Designing a nanobody against a bacterial SnoaL-like protein

A helix-borne phenylalanine stood at the heart of the site, touched by two loops of the starting nanobody. It belonged to the target, a bacterial SnoaL-like domain-containing protein. All structures and binding changes described here were computed, not measured in the lab.

Target sequence: MQRSLELCAVIAAWFDSVAYGDSSWVDRHVSRQAGVRLVGTDQDEGLVGEAVLAFLREEVEAMGRVVQVWLSHVEAYQEGDVGWGLAHPTLTLPNGKQFSPRWSAVFHREDGAWKLVQLHASVRIPNEELLGMAITG

Starting nanobody: QVQLQESGGGLVQAGGSLRLSCAASGYTISLRDMGWYRQAPGKEREFVAAIKRGGSTNYADSVKGRFTISRDNAKNTVYLQMNSLKPEDTAVYYCAAITEFLVIFPYWGQGTQVTVSS

Backbone model:
Amino acid sequence: MQRSLELCAVIAAWFDSVAYGDSSWVDRHVSRQAGVRLVGTDQDEGLVGEAVLAFLREEVEAMGRVVQVWLSHVEAYQEGDVGWGLAHPTLTLPNGKQFSPRWSAVFHREDGAWKLVQLHASVRIPNEELLGMAITG
Amino acid sequence: QVQLQESGGGLVQAGGSLRLSCAASGYTISLRDMGWYRQAPGKEREFVAAIKRGGSTNYADSVKGRFTISRDNAKNTVYLQMNSLKPEDTAVYYCAAITEFLVIFPYWGQGTQVTVSS
């Protein structure tokens, strides 16, 4: 596998889309093939198929010009037509509060373009808090 | 543009009932978790109830057994049935759409006032 600067640029462009509310990235870079999935942060199952595109369009348009986005890290790798990456965005909300999720995604190259096939984002919770919350109860 | 419009608030005597509605546009409620929050004067906004995409529900301890959240995906509307109301339930009630992926930034409605007289 090798580092992919092209895929890094695709990932960084997602966060630009979020910041400006331009959902055209979804049309260019989300796969329409079977197996496309958004993994949720809750116990419920995430989104699959066309629901992924619909959800992402709505989210980008809702967040545009509402949040500020700063990207402190992006990395991506590829092996053949499969790519994967990780990003560390920080979003600043209108009330000044900041949120820094971990963002990871898998891509498939389709017709010469990288297309998102799986997306997972999570919040950072210290392990000692998590172990004290659910496991020890 | 996303809009969440709450309605159904009002003045009610203790022990009474109200049904709140939240009509959404610009967001498809079947694709996301939806919730109700409330804010009493001088207090922070607090969680009341949530309904997840898969249909499971969660409630604040103070409202369990009295309040029921539900939704009608065809009308793109979320409901909060409030029974056995108490004066401490007096607050502005807000509908929220919860995003899962980048931000725990709920999109809020304007709110509807619920006043419970003793």

Numbering runs sequentially along each chain, not by an antibody scheme. The target's phenylalanine, Phe55, shared its helix with Glu58 and Glu59, which met the nanobody's CDR1 loop. An acidic target loop carrying Asp42 and Asp44 faced CDR2, while CDR3 reached hydrophobic target residues including Trp14, Phe15, Val18 and Leu91. Each round changed the working design, the best one up to that point.

Round 1 tried K52Y+S56L+E100D, which appeared to compromise predicted binding severely. In CDR2, Lys52 had formed a salt bridge with target Asp42 and Ser56 had grazed target Asp44, while Glu100 in CDR3 lay lightly against target Gly40 and Thr41. The variant could not be placed reliably. Losing a positive charge beside the acidic loop was a plausible cause, though the three substitutions could not be separated.

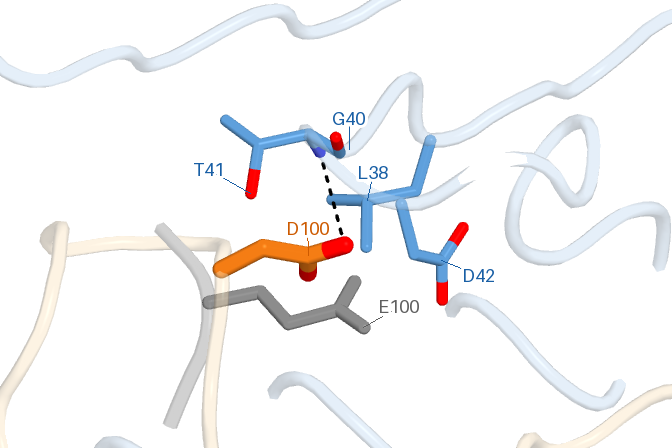
E100D beside target Leu38, Gly40, Thr41 and Asp42, with the old side chain gray, the new one orange and target residues blue. Throughout, dashed lines are the polar contacts of just the one model drawn; the text goes by what most predictions agree on, which may be fewer bonds.

Given Y107W in round 2, the model expected improved binding. Tyr107 in CDR3 had made no consistent contact, whereas the tryptophan rested against target Ala62 and Val66. Its larger ring probably reached nonpolar surface that tyrosine could not cover. Y107W joined the working design.

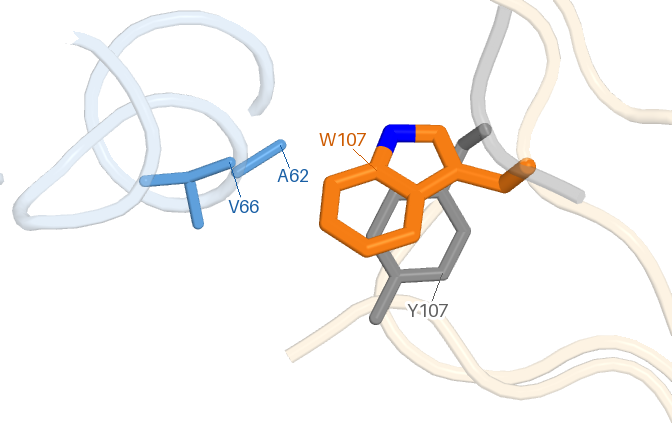
Y107W with target Ala62 and Val66.

For the G26L+Y27W+R32G variant of round 3, the computed verdict was a greatly impaired binder. In CDR1, Gly26 had only brushed target Glu58, but Tyr27 had hydrogen-bonded to target Glu59, and Arg32 had lain against target Phe55 while pairing with both glutamates. No dependable arrangement emerged for the variant. Glycine offers neither arginine's charge nor its long side chain, making that substitution a reasonable suspect.

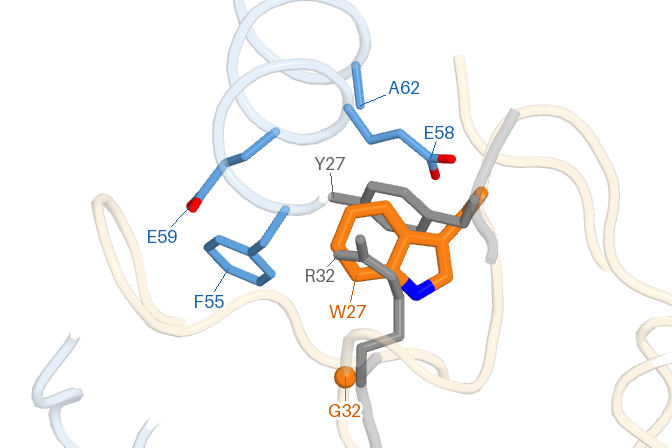
Y27W+R32G with target Phe55, Glu58, Glu59 and Ala62.

Round 4 brought T28N+T99M+V103L+I104W, and predicted affinity worsened sharply. Thr28 in CDR1 had hydrogen-bonded to target Glu58. In CDR3, Val103 had leaned on target Leu91 and Phe99, while Thr99 and Ile104 made only glancing contacts. All four side chains grew, so crowding was possible, but the modelled complex was too uncertain to show it.

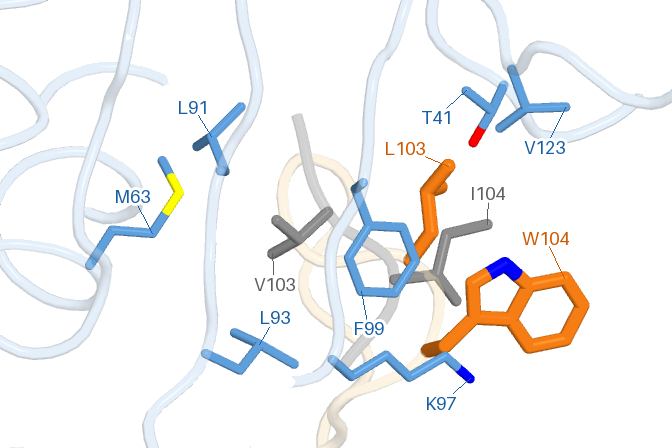
V103L+I104W laid onto the earlier design's pose, with target Thr41, Met63, Leu91, Leu93, Phe99 and Val123.

As I read the prediction for round 5, Y27H+L31I+E100I+L102I was a loss for binding. In CDR1, His27 kept the hydrogen bond to target Glu59 without tyrosine's packing, and Ile31 still met target Ala54 and Phe55. In CDR3, Ile100 lost a backbone hydrogen bond to target Glu59, Ile102 exchanged target Val18, Met63 and Leu91 for Pro101, and Trp107 left target Val66. Thinner hydrophobic packing overall may have been the cost.

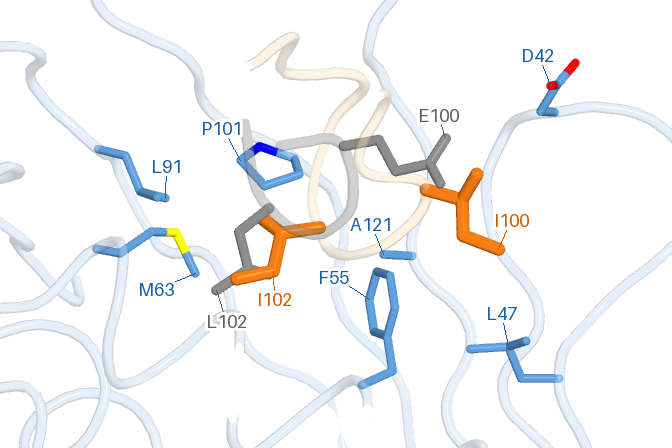
L102I+E100I with target Asp42, Leu47, Phe55, Met63, Leu91 and Pro101.

Predicted affinity after K52N, in round 6, was reduced. The binder's Lys52 had paired with target Asp42 and lain along Asp44, but the shorter, neutral asparagine only skimmed Asp44. Binder Trp107 also lost target Val66. This single substitution suggested that the acidic loop favored a long, positive partner. The working design still carried only Y107W.

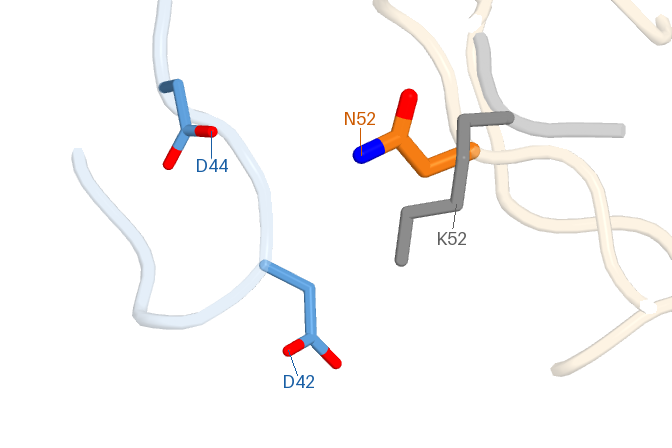
K52N with target Asp42 and Asp44.

In round 7, G26S+E100D+F101L appeared to boost modelled binding. Ser26 in CDR1 remained marginal. In CDR3, Asp100 made a backbone hydrogen bond to target Thr41 in place of Glu59, though it still sat near the like-charged target Asp42. Leu101 in the same loop kept target Trp14, Phe55 and Leu56 but gave up phenylalanine's other partners, and binder Leu102 and Trp107 also shed some packing. The contacts therefore did not readily explain the gain, although CDR3 may have sat more comfortably. All three substitutions were carried forward, including E100D, which had been part of the unsuccessful first round.

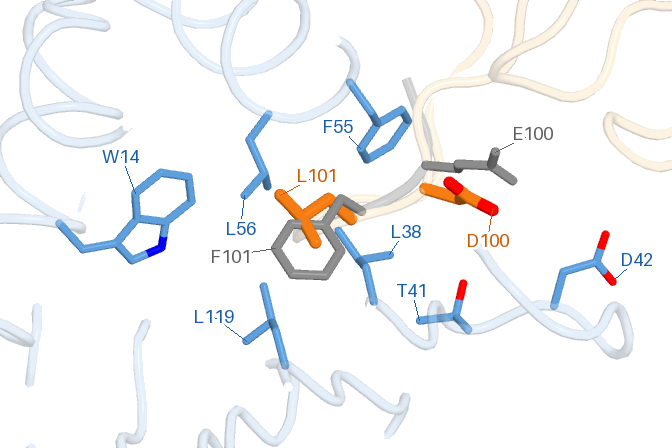
F101L+E100D with target Trp14, Leu38, Thr41, Asp42, Phe55, Leu56 and Leu119.

Given T28I+R32K+R53I in round 8, the model expected greatly diminished binding. The binder lost the Thr28 hydroxyl facing target Glu58, and the Arg53 charge in CDR2 that had paired with target Asp44. Binder Lys32 preserved a positive charge, but lysine lacks the broad, flat group that helps arginine bridge two carboxylates. With no trustworthy placement of the variant, any of these could have been responsible.

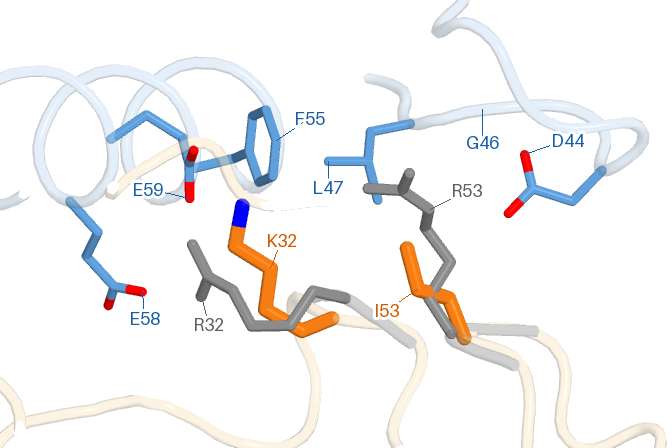
R32K+R53I laid onto the earlier design's pose, with target Asp44, Gly46, Leu47, Phe55, Glu58 and Glu59.

For Y27M+D33G+L102F+I104S in round 9, the computed verdict was an improved binder. Phe102 in CDR3 retained leucine's contacts with target Phe15, Val18 and Leu91 and added Trp14, Met63, Pro101 and Trp103, apparently filling the hydrophobic pocket more fully. Binder Ser104 hydrogen-bonded to target Thr41, which isoleucine had only grazed. In CDR1, Gly33 removed a negative charge near target Asp42 and Asp44, while Met27 gave up tyrosine's packing and hydrogen bond. Better filling, a new polar contact and less repulsion could each have helped. All four substitutions entered the working design.

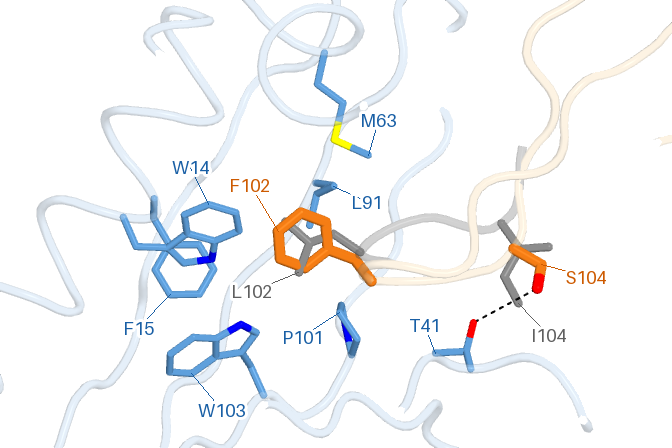
L102F+I104S with target Trp14, Phe15, Thr41, Met63, Leu91, Pro101 and Trp103.

Round 10 brought M27L+T28S+T99R+D100R, and predicted affinity worsened greatly. Binder Met27 had hardly engaged the target, but Thr28 and Thr99 had hydrogen-bonded to target Glu58 and Glu59, respectively. Binder Asp100 had nestled against the acidic loop, bonding backbone to backbone with target Thr41. The model found no convincing fit for the variant. Arginines might seem suited to an acidic surface, but they may have been too bulky here.

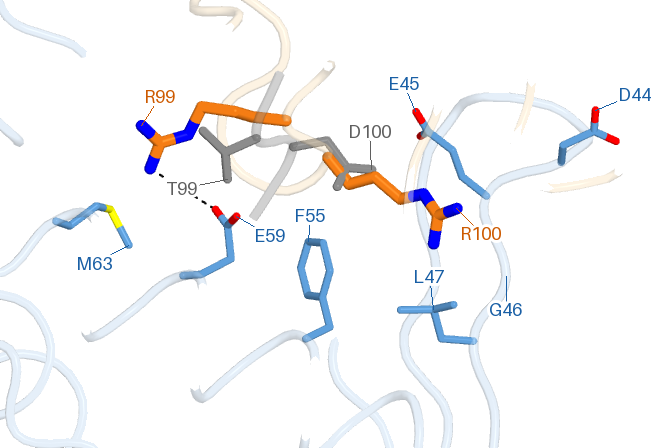
D100R+T99R with target Asp44, Glu45, Leu47, Phe55, Glu59 and Met63.

As I read round 11, L31I was a large loss for predicted binding. Leu31 in CDR1 had covered target Ala51, Ala54 and Phe55, and isoleucine no longer reached Ala51. Branching closer to the backbone may have fitted the helix less well, though the visible change was small for so large an effect.

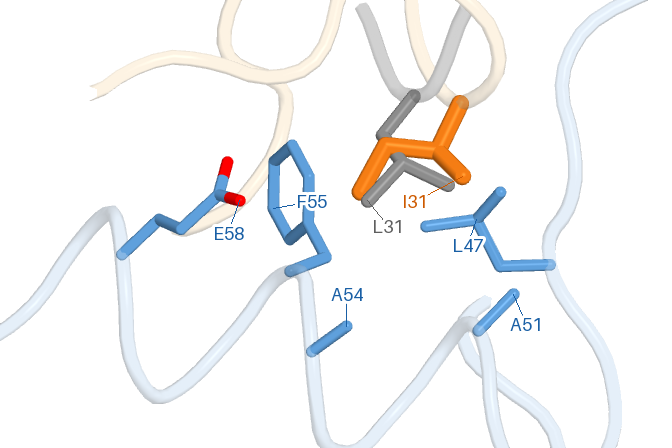
L31I with target Leu47, Ala51, Ala54, Phe55 and Glu58.

Predicted affinity after M27Y, in round 12, was much reduced. The restored CDR1 tyrosine again lay against target Glu58, Glu59 and Ala62 and hydrogen-bonded to Glu59. Elsewhere, however, framework Val2 left target Ala62, binder Arg53 lost its salt bridge to target Asp44, and binder Asp100 approached the like-charged target Glu45. In this background, a richer local contact seemed to come at the expense of the wider fit.

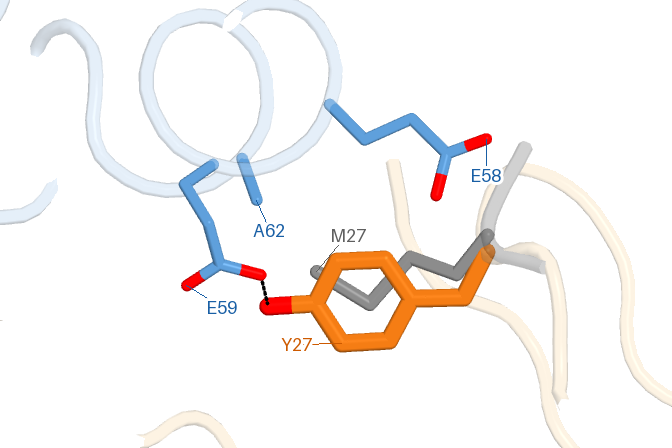
M27Y with target Glu58, Glu59 and Ala62.

In round 13, T28H appeared to compromise modelled binding badly. His28 in CDR1 kept threonine's hydrogen bonds to target Glu58, so the local contacts offered no explanation. Farther away, binder Arg53 lost its pairing with target Asp44, and binder Asp100 its hydrogen bonds to target Thr41. The larger ring may have nudged the nanobody out of alignment with the acidic loop.

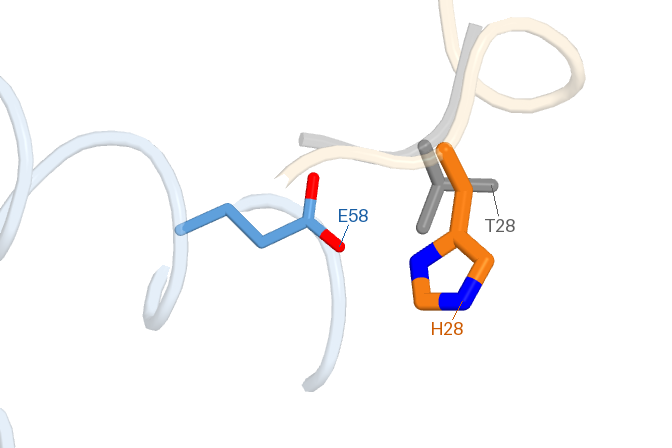
T28H with target Glu58.

Given V103G in round 14, the model expected essentially unaltered binding. Val103 in CDR3 had rested on target Phe99 and Val123, whereas glycine only brushed target Thr41 and Val123. That packing apparently contributed little, or glycine's flexibility made up for it. The working design kept valine.

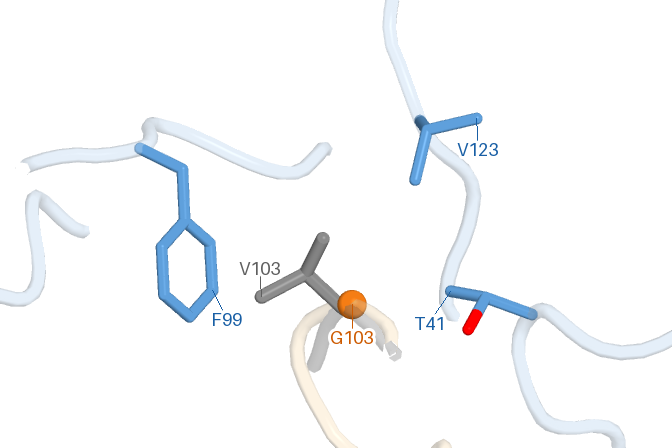
V103G with target Thr41, Phe99 and Val123.

For S26G+T99A+D100H+F105N in round 15, the computed verdict was a severely impaired binder. Binder position 26 stayed peripheral. In CDR3, Ala99 lost the hydrogen bond to target Glu59, and Asn105 abandoned phenylalanine's contacts with target Met63 and Leu93. Binder His100 kept a backbone hydrogen bond to target Thr41 but now leaned on target Phe55 and Glu59. The nanobody shifted, and its Leu101 left target Trp14 and Leu56, suggesting that CDR3 had lost several supports at once.

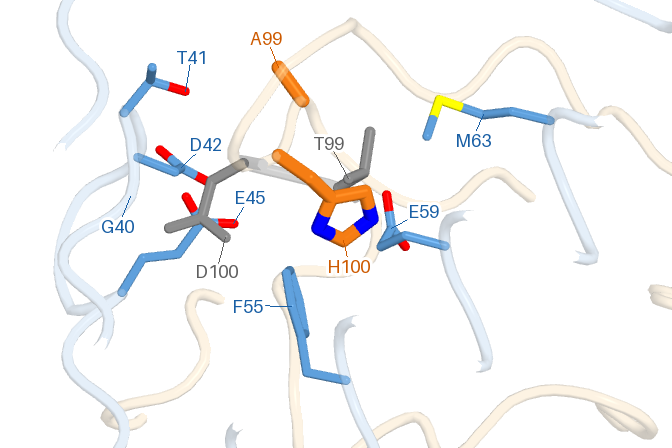
D100H+T99A with target Gly40, Thr41, Asp42, Glu45, Phe55 and Glu59.

Round 16 brought R53G, and predicted affinity worsened steeply. Arg53 in CDR2 had stretched along target Asp44, Gly46 and Leu47, forming a salt bridge with Asp44. Glycine made no lasting contact, and binder Asp100 lost its hydrogen bonds to target Thr41. The arginine probably steadied this region through both charge and packing, which a new hydrogen bond from binder Ser56 to target Asp44 did not replace.

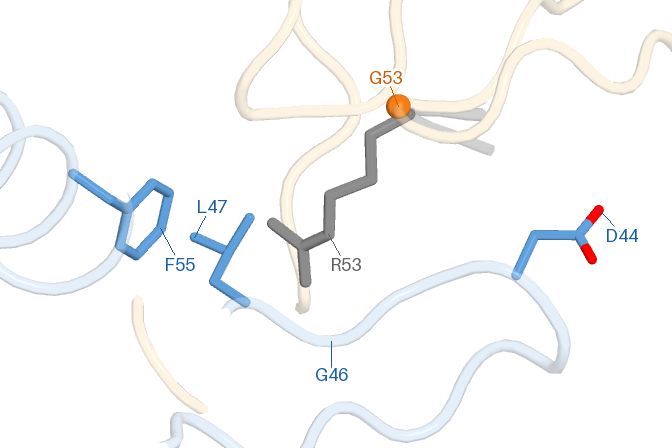
R53G with target Asp44, Gly46, Leu47 and Phe55.

As I read round 17, L101V was a large loss for predicted binding. Leu101 in CDR3 had reached target Trp14, Phe55 and Leu56, while valine met only Phe55. Binder Arg53 also lost its salt bridge. Both leucine and the original phenylalanine had been able to reach those residues, so valine was probably too short.

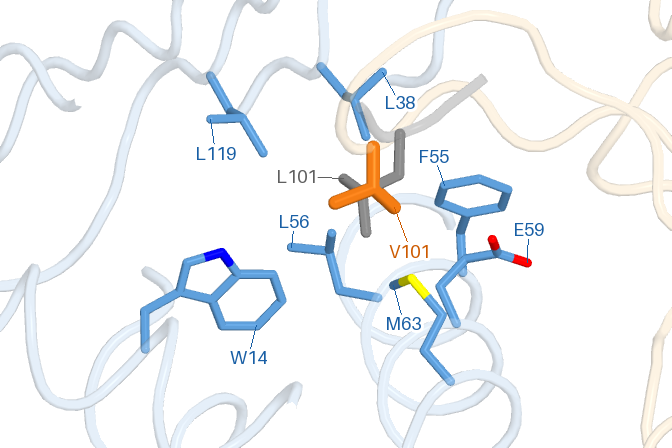
L101V with target Trp14, Leu38, Phe55, Leu56, Met63 and Leu119.

The best design overall was the one from round 9, carrying G26S+Y27M+D33G+E100D+F101L+L102F+I104S+Y107W. It was predicted to bind far better than the starting nanobody, with a confidently modelled interface.

Final nanobody: QVQLQESGGGLVQAGGSLRLSCAASSMTISLRGMGWYRQAPGKEREFVAAIKRGGSTNYADSVKGRFTISRDNAKNTVYLQMNSLKPEDTAVYYCAAITDLFVSFPWWGQGTQVTVSS

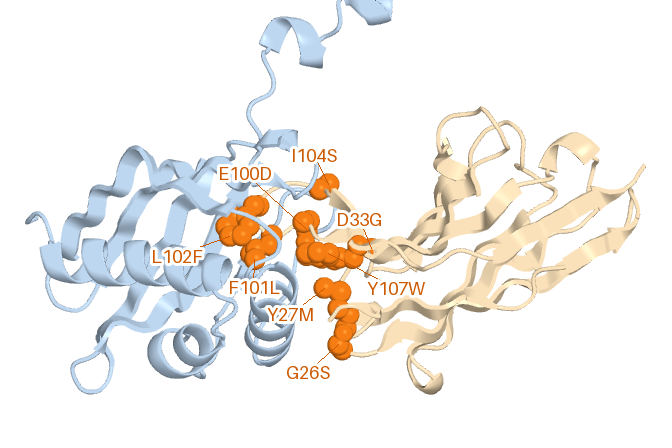
The whole final complex, with the target pale blue, the binder pale orange and side chains that differ from the start as orange spheres.

Against this target, the predictions favored a hydrophobic CDR3 flanked by well-placed positive charges. The binder's Leu101 reached target Trp14 and Phe55, its Phe102 filled the neighboring pocket, and its Phe105 and Trp107 covered the surface around target Met63. Of these, only Trp107 was shown to be a gain on its own. Short polar residues at binder positions 99, 100 and 104 supplied hydrogen bonds to target Glu59 and Thr41, while the side chain at binder position 103 appeared dispensable.

Around that core, the predictions favored binder Lys52 and Arg53 against target Asp42 and Asp44, and leucine at binder position 31 against the helix. Binder Thr28 and Arg32 engaged the helix's glutamates, and methionine was preferred to tyrosine at binder position 27 in the final setting. The predictions argued against removing the CDR2 charges, placing beta-branched residues at 31 or 101, or enlarging 28. Less certainly, because those substitutions came in groups, they also argued against replacing Arg32 or Phe105 and against crowding 99 and 100 with bulky side chains, even positive ones.